A binder for this site on RNA 2',3'-cyclic phosphodiesterase faces a mixed chemical problem. The surface is rich in arginines, whose charged tips need water or polar partners, yet among them lie aromatic rings and a glycine-rich loop with exposed backbone. Our 65-residue minibinder must accommodate all three. Every structure and outcome here is computed rather than measured, with effects on binding judged from how well the modelled interface scores.

The target sequence: MRSFLAVALPESLRQALVRVQAAVPVGRPVDEDNLHLTLAFLDDQPDHALAALHDALVARSLPAARLDVSGIALFGGRVPRLLAADVVREPGLVALRDACLGAVREAGIALPRSRFRPHVTLVRFGPGIRDAGPRLERAVAALAGLRLPGMAAEAVGLYASTLTPAGPVYEELARYGLGGMQ

The starting binder, our first working design: VYYFDFDDDAPLSPRTARALEELLDDDELFARFARRRGMNPEEVLERFWSMSNEEIERAMERVMR

This is the structural model for those sequences.
């Protein structure tokens, strides 16, 4: 089962990010219910490994984390593929990710080393974006100073990912409270 | 502007950087790359965002063979 761990965003942050999406005149906005901050990709895992991961996460006191959006970034080659909100790499958020990776290792799941660049993907771009470059550049310039009030992360979710013709579909398999609120 | 700039990584080799750029700029090639790995194209992008340059080097070695 293709799976990942992510922070599910508080409603007030989701609503603020929907307003940011509305300021981008091109591309496909990510559905509000699919907005998230990925902590770890798990790849294809058998059900017993995900069950062990679940047990390891339930057994942990996951630290509280703060979500501070500061700016946006484009991602891709010469032609952008996505636009994301940049999230400040605060110590609490790093500690939360490290705790999740500890649970992953405890479950016997081996992951390659990866960097943590916290972000929330807001808009995805298809082939037609080549013709909309100046419009996108103006939107990026207008959003360069974006700062949202810092908000508490509410939970970590374990998600399954399935590809459909309409794009990826995420299913929440489990949810874990933060700051001892599991 | 290109966003594979992770300050704490050794730079990608010039060969890998070019191959990655070609992969990212060609929708058909990118879709093939994702399909061969049992991944959706959008997940591949999210994955690359979280990869170190060392991991990208290894992933792209299989593509360039």
């Amino acid at each position: 089962m293709r799976s990942f761990l992510a922070v599910a965003l508080p409603e007030s942050l989701r609503q603020a990010l929907v307003r940011v999406q509305a300021a981008v005149p091109v591309g496909r906005p990510v559905d509000e219910d699919n907005l998230h901050l990925t902590l770890a990709f798990l790849d294809d895992q058998p059900d017993h490994a995900l069950a062990a991961l679940h047990d390891a996460l339930v057994a942990r006191s996951l630290p509280a984390a703060r979500l501070d959006v500061s700016g946006i970034a484009l991602f891709g080659g010469r032609v952008p593929r996505l636009l994301a909100a940049d999230v400040v790499r605060e110590p609490g958020l790093v500690a939360l990710r490290d705790a999740c990776l500890g649970a992953v290792r405890e479950a016997g799941i081996a992951l390659p080393r990866s960097r943590f660049r916290p972000h929330v993907t807001l808009v995805r771009f298809g082939p037609g974006i080549r013709d909309a470059g100046p419009r996108l550049e103006r939107a990026v310039a207008a959003l360069a100073g974006l700062r949202l009030p810092g908000m508490a992360a509410e939970a970590v979710g374990l998600y399954a990912s399935t590809l459909t013709p309409a794009g990826p579909v995420y299913e929440e398999l489990a949810r874990y409270g933060l700051g001892g609120m599991q | 502007v290109y966003y594979f700039d992770f300050d704490d990584d050794a730079p990608l080799s010039p060969r890998t950087a070019r191959a990655l750029e070609e992969l990212l700029d060609d929708d058909e090639l990118f879709a093939r790359f994702a399909r061969r790995r049992g991944m959706n194209p959008e997940e591949v992008l999210e994955r690359f965002w979280s990869m170190s340059n060392e991991e990208i080097e290894r992933a792209m070695e299989r593509v360039m063979r």

We begin with Trp49→Leu + Ser50→Phe, which ranks better. Both sit in the binder's third helix. Leucine keeps tryptophan's packing against the target's Phe75 and His119 but gives up its other contacts, including two hydrogen bonds. Phe50 preserves serine's backbone hydrogen bond to target Arg115 and adds packing on Thr38 and Phe41. The new ring plausibly repays the loss, though the changes are not tested separately. This becomes the working design.

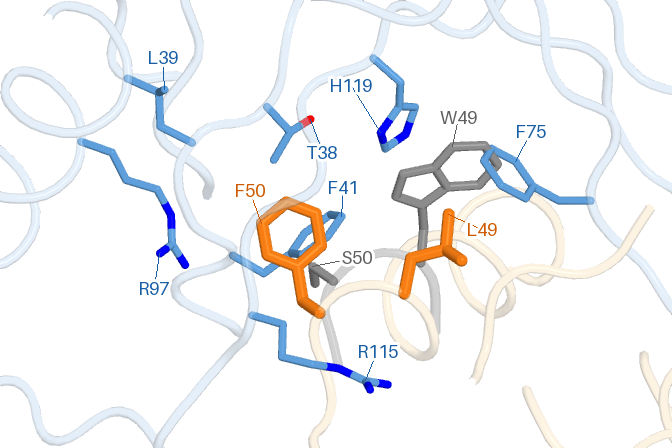
Trp49→Leu + Ser50→Phe near target Phe41, Phe75 and His119, with old side chains gray, new ones orange and target residues blue. The close-ups each come from a single predicted structure, whose polar contacts are dashed; the discussion ignores those that don't recur across predictions.

With Asp27→Ile + Glu42→Gln + Phe50→Leu, predicted affinity falls sharply. No reliable binding pose emerges, so we can only consider what is removed: the salt bridge from Asp27, in the second helix, to target Arg81; the charge of Glu42, in the third, beside target Arg124; and the new ring. We keep the working design.

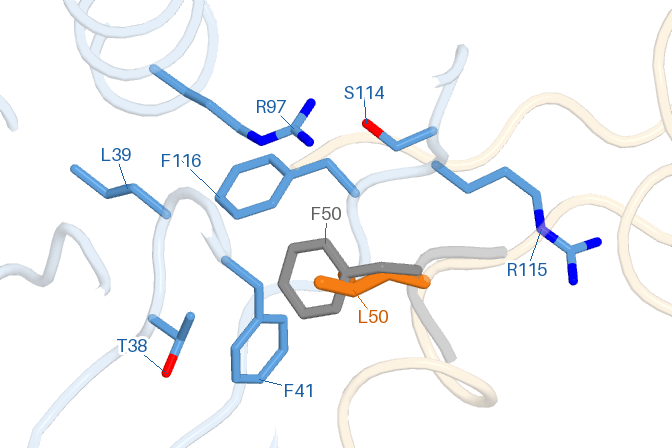
Phe50→Leu laid onto the earlier design's pose, near target Thr38, Phe41 and Arg115.

The mutant Phe30→Ser + Asn40→Lys ranks worse. In the second helix, Phe30 lies against target Arg81, whereas serine finds no lasting partner. Loop residue 40 packs on target Leu163 either way. Lost packing or added positive charge on an arginine-rich surface could be responsible, and neither change is kept.

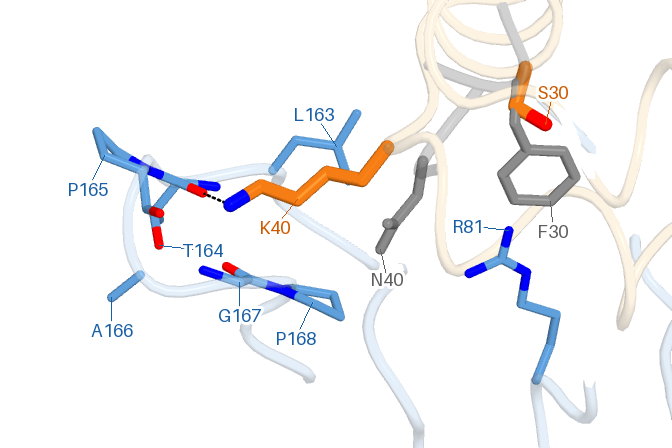
Phe30→Ser + Asn40→Lys with target Arg81 and Leu163.

For Leu49→Ile + Ser52→Pro, predicted affinity is higher. Isoleucine retains the contacts with target Phe75 and His119 and adds a backbone hydrogen bond to Arg115. In the following loop, serine only grazes the target, while proline packs on its Arg113 and Ser114. The binder's Asn53 also gains a hydrogen bond to Arg115. Proline's rigidity may help organize this stretch, and both changes carry forward.

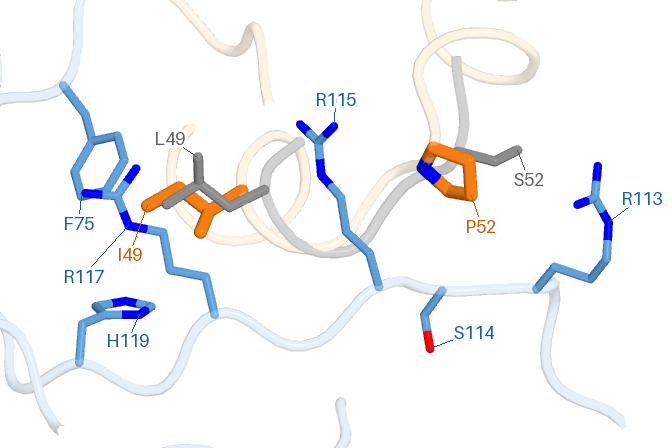
Leu49→Ile + Ser52→Pro beside target Phe75, Arg113, Ser114 and His119.

Glu22→Asp + Asn40→Ser + Ala59→Val is predicted to be advantageous. The direct contacts explain little: Asp22, in the first helix, just reaches target Arg78, Ser40 loosens the contact with Leu163, and position 59, in the fourth helix, stays off the interface. The benefit may be indirect, since the binder's Arg37, Glu42 and Glu43 gain contacts with target Arg2, Leu82 and Ser161, respectively. All three changes enter the working design.

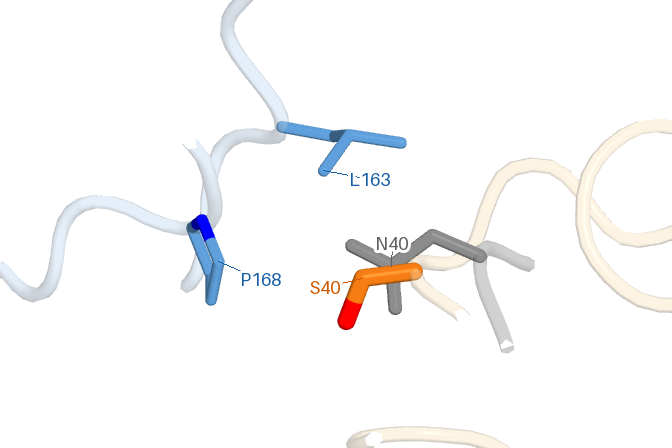
Asn40→Ser near target Leu163 and Pro168.

Tyr2→His + Glu43→Gln leaves the ranking about the same. Tyr2, in the binder's N-terminal loop, lies along target residues 74 to 80 and hydrogen bonds to the Gly76 backbone; histidine merely brushes Leu74. The contacts do not explain why this loss costs so little. In the third helix, Gln43 keeps glutamate's hydrogen bond to target Ser161, which requires no charge. The working design stands.

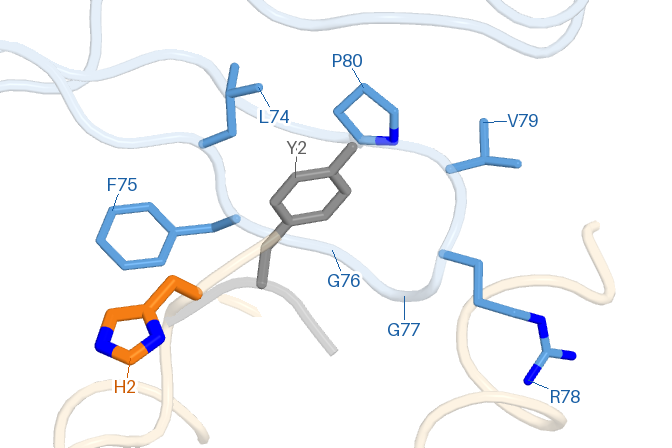
Tyr2→His along target Leu74 to Pro80.

Phe6→Tyr + Asp27→Ala + Met39→Tyr ranks far worse. N-terminal residue 6 still packs on target Arg115 and Arg117, and loop residue 39 goes from glancing contacts to packing on Arg2 and hydrogen bonding to Asp43. Alanine, however, forfeits Asp27's salt bridges, by now to both Arg81 and Arg130, and the binder's Phe30 loses Arg81 too. That is a plausible cause, though not an isolated one. We discard the mutant.

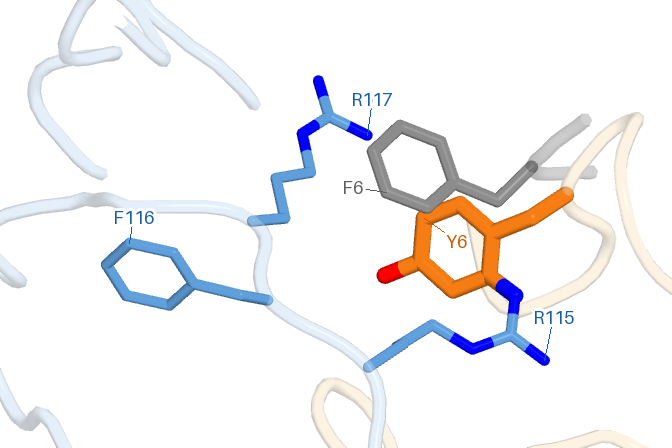
Phe6→Tyr beside target Arg115 and Arg117.

Predicted affinity is much lower for Phe6→Leu + Arg47→Trp + Met51→His. Leucine loses the ring's packing on the two target arginines. In the third helix, Arg47 bridges to target Asp43 and packs on Phe41, albeit near the like charge of Arg2; tryptophan hardly reaches Phe41. Loop residue 51 loses its backbone hydrogen bond to Arg115. With three sites disturbed, we cannot apportion blame, and none of the changes is retained.

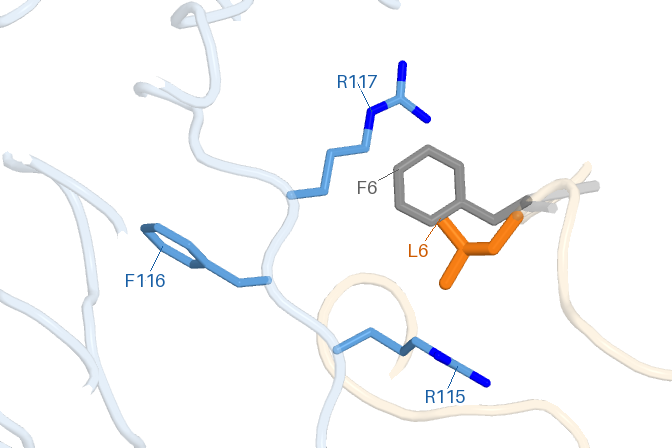
Phe6→Leu with target Arg115 and Arg117.

Asp8→Thr + Pro52→Tyr is predicted to be tolerated, with no clear gain. Loop residue 8 goes from no stable contact to grazing target Arg115. Tyrosine covers Arg113 and Ser114 as proline does, and adds Arg115, so this packing does not require proline. The working design is unchanged.

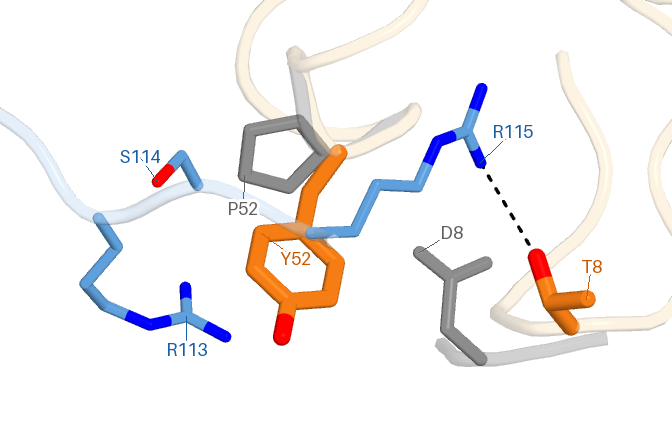
Asp8→Thr + Pro52→Tyr near target Arg113, Ser114 and Arg115.

Under Asp25→Asn + Asp27→Ser, predicted affinity falls. Asn25, in the first helix, keeps aspartate's hydrogen bonds to the backbone of target Arg78 and Val79, but the backbone bond to Arg130 disappears. Ser27 still touches Pro127 but forms neither salt bridge. Removing two negative charges beside these arginines probably accounts for the decline, and both aspartates stay.

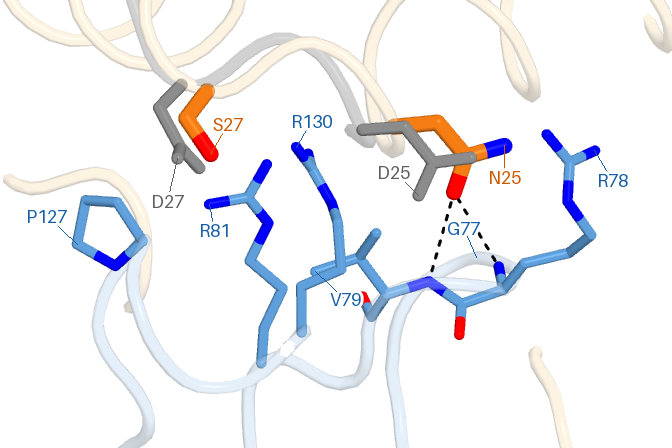
Asp25→Asn + Asp27→Ser among target Arg78, Val79, Arg81 and Arg130.

Asp27→Asn + Gly38→Ala ranks about level with the working design. Asparagine also loses the salt bridges, but unlike alanine or serine it hydrogen bonds to target Arg81. We may infer that a polar partner for Arg81 matters more than charge itself. Loop residue 38 gives up its backbone hydrogen bond to target Arg2 without evident cost. Neither change is adopted.

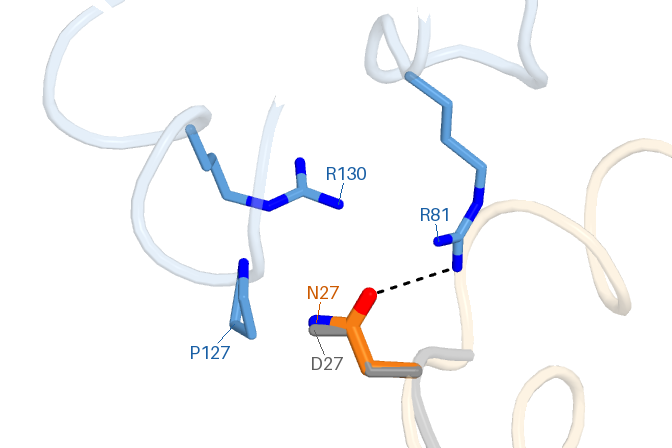
Asp27→Asn facing target Arg81, Pro127 and Arg130.

Asp9→Asn + Glu42→Arg + Phe50→Leu is predicted to be severely damaging. Loop residue 9 is peripheral, with asparagine just skimming target Arg115. Arg42 loses glutamate's packing on Leu82 and puts positive charge beside Arg124, while Leu50 holds Phe41 but loses Thr38. Repulsion and poorer packing may both contribute, and the mutant is dropped.

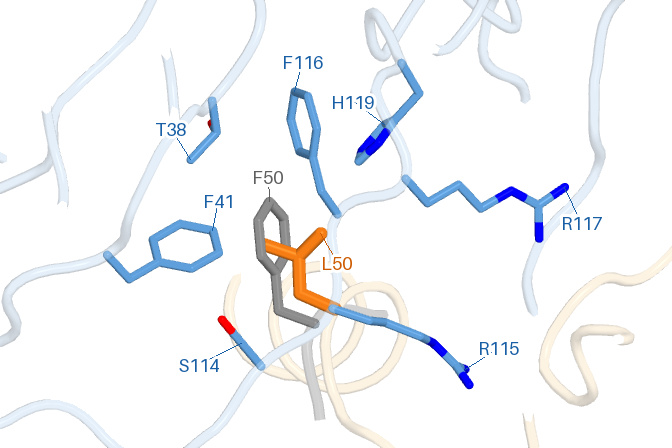
Phe50→Leu near target Thr38, Phe41 and Arg115.

Predicted affinity holds roughly steady with Tyr3→Glu + Met39→Leu. N-terminal residue 3 trades packing on target Ala73 and Leu74 for a salt bridge to Arg117, perhaps an even exchange. Leu39 packs on target Arg2, which methionine only brushes. We stay with the working design.

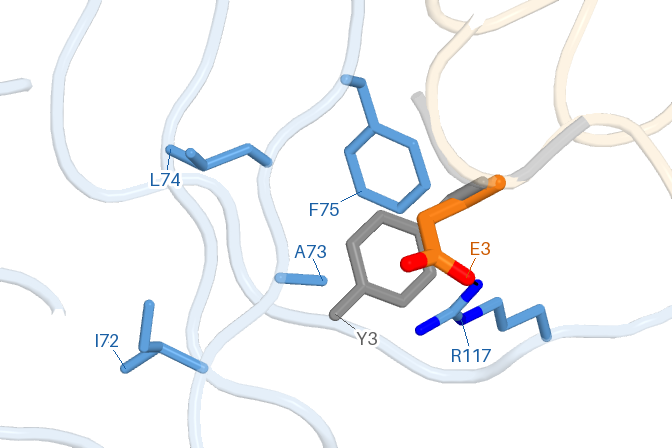
Tyr3→Glu beside target Ala73, Leu74, Phe75 and Arg117.

Phe6→Trp + Asp8→Asn makes no real difference to the ranking. Tryptophan packs on target Arg115 but not Arg117, and residue 8 stays unengaged. The binder's Tyr2 loses several contacts, again at little apparent cost. These changes are left out.

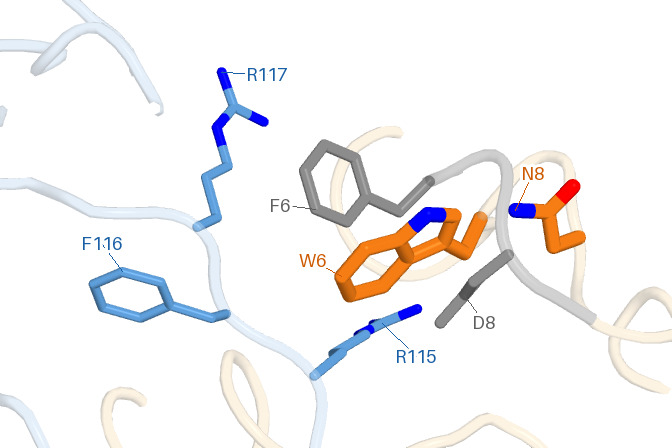
Phe6→Trp + Asp8→Asn near target Arg115 and Arg117.

With Phe4→Leu + Asp22→Ile + Glu42→Gln, predicted affinity drops steeply. N-terminal residue 4 and first-helix residue 22 lose only marginal contacts, and Gln42 packs on target Leu82 and Arg124 just as glutamate does. Contacts alone do not explain so large a fall. Lost negative charge is a candidate, since every mutant replacing Glu42 ranks far worse, although each carries other changes. This one is also set aside.

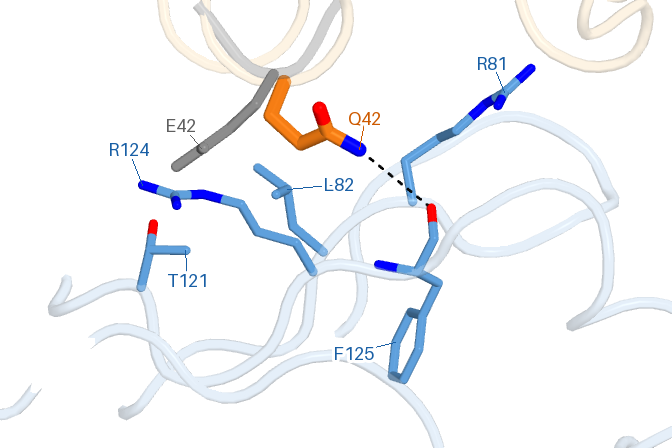
Glu42→Gln beside target Leu82 and Arg124.

The best design overall therefore carries Trp49→Ile + Ser50→Phe + Ser52→Pro + Glu22→Asp + Asn40→Ser + Ala59→Val. It ranks far better than the start, and its interface is predicted with confidence.

Its sequence: VYYFDFDDDAPLSPRTARALEDLLDDDELFARFARRRGMSPEEVLERFIFMPNEEIERVMERVMR

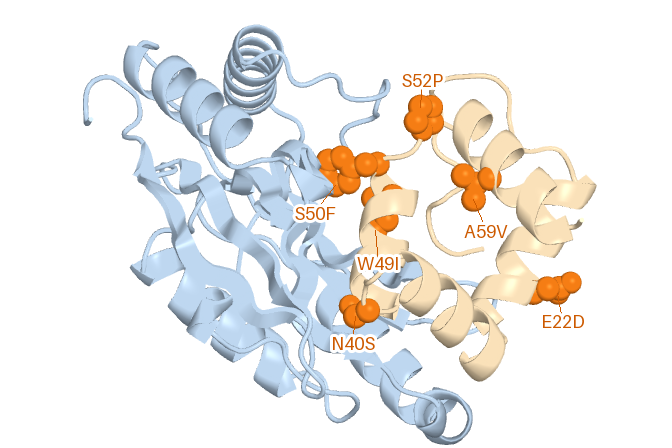
The final complex, with the target pale blue, the binder pale orange and side chains that differ from the start as orange spheres.

What does this target want? The predictions, all drawn from combined changes, favor a hydrophobic center on the binder's third helix: a branched aliphatic residue at 49 against target Phe75 and His119, phenylalanine at 50 against Thr38 and Phe41, and then proline or tyrosine at 52 on Arg113 and Ser114. Binder Leu45 and Glu46 also pack here, the latter hydrogen bonding to target His119 and Thr121, but neither is varied.

Around that center, the predictions favor partners for the target's charges: glutamate at binder position 42 near Arg124, aspartate at 25 on the Arg78 loop, aspartate or asparagine at 27 for Arg81, and arginine at 47 for Asp43. Rings at 6 and 30, lying against target arginines, seem worth keeping, while positions 2, 3, 8 and 43 appear more forgiving. They argue against neutral or positive residues at 42, shrinking the ring at 50, and any residue at 27 that leaves target Arg81 without its polar partner.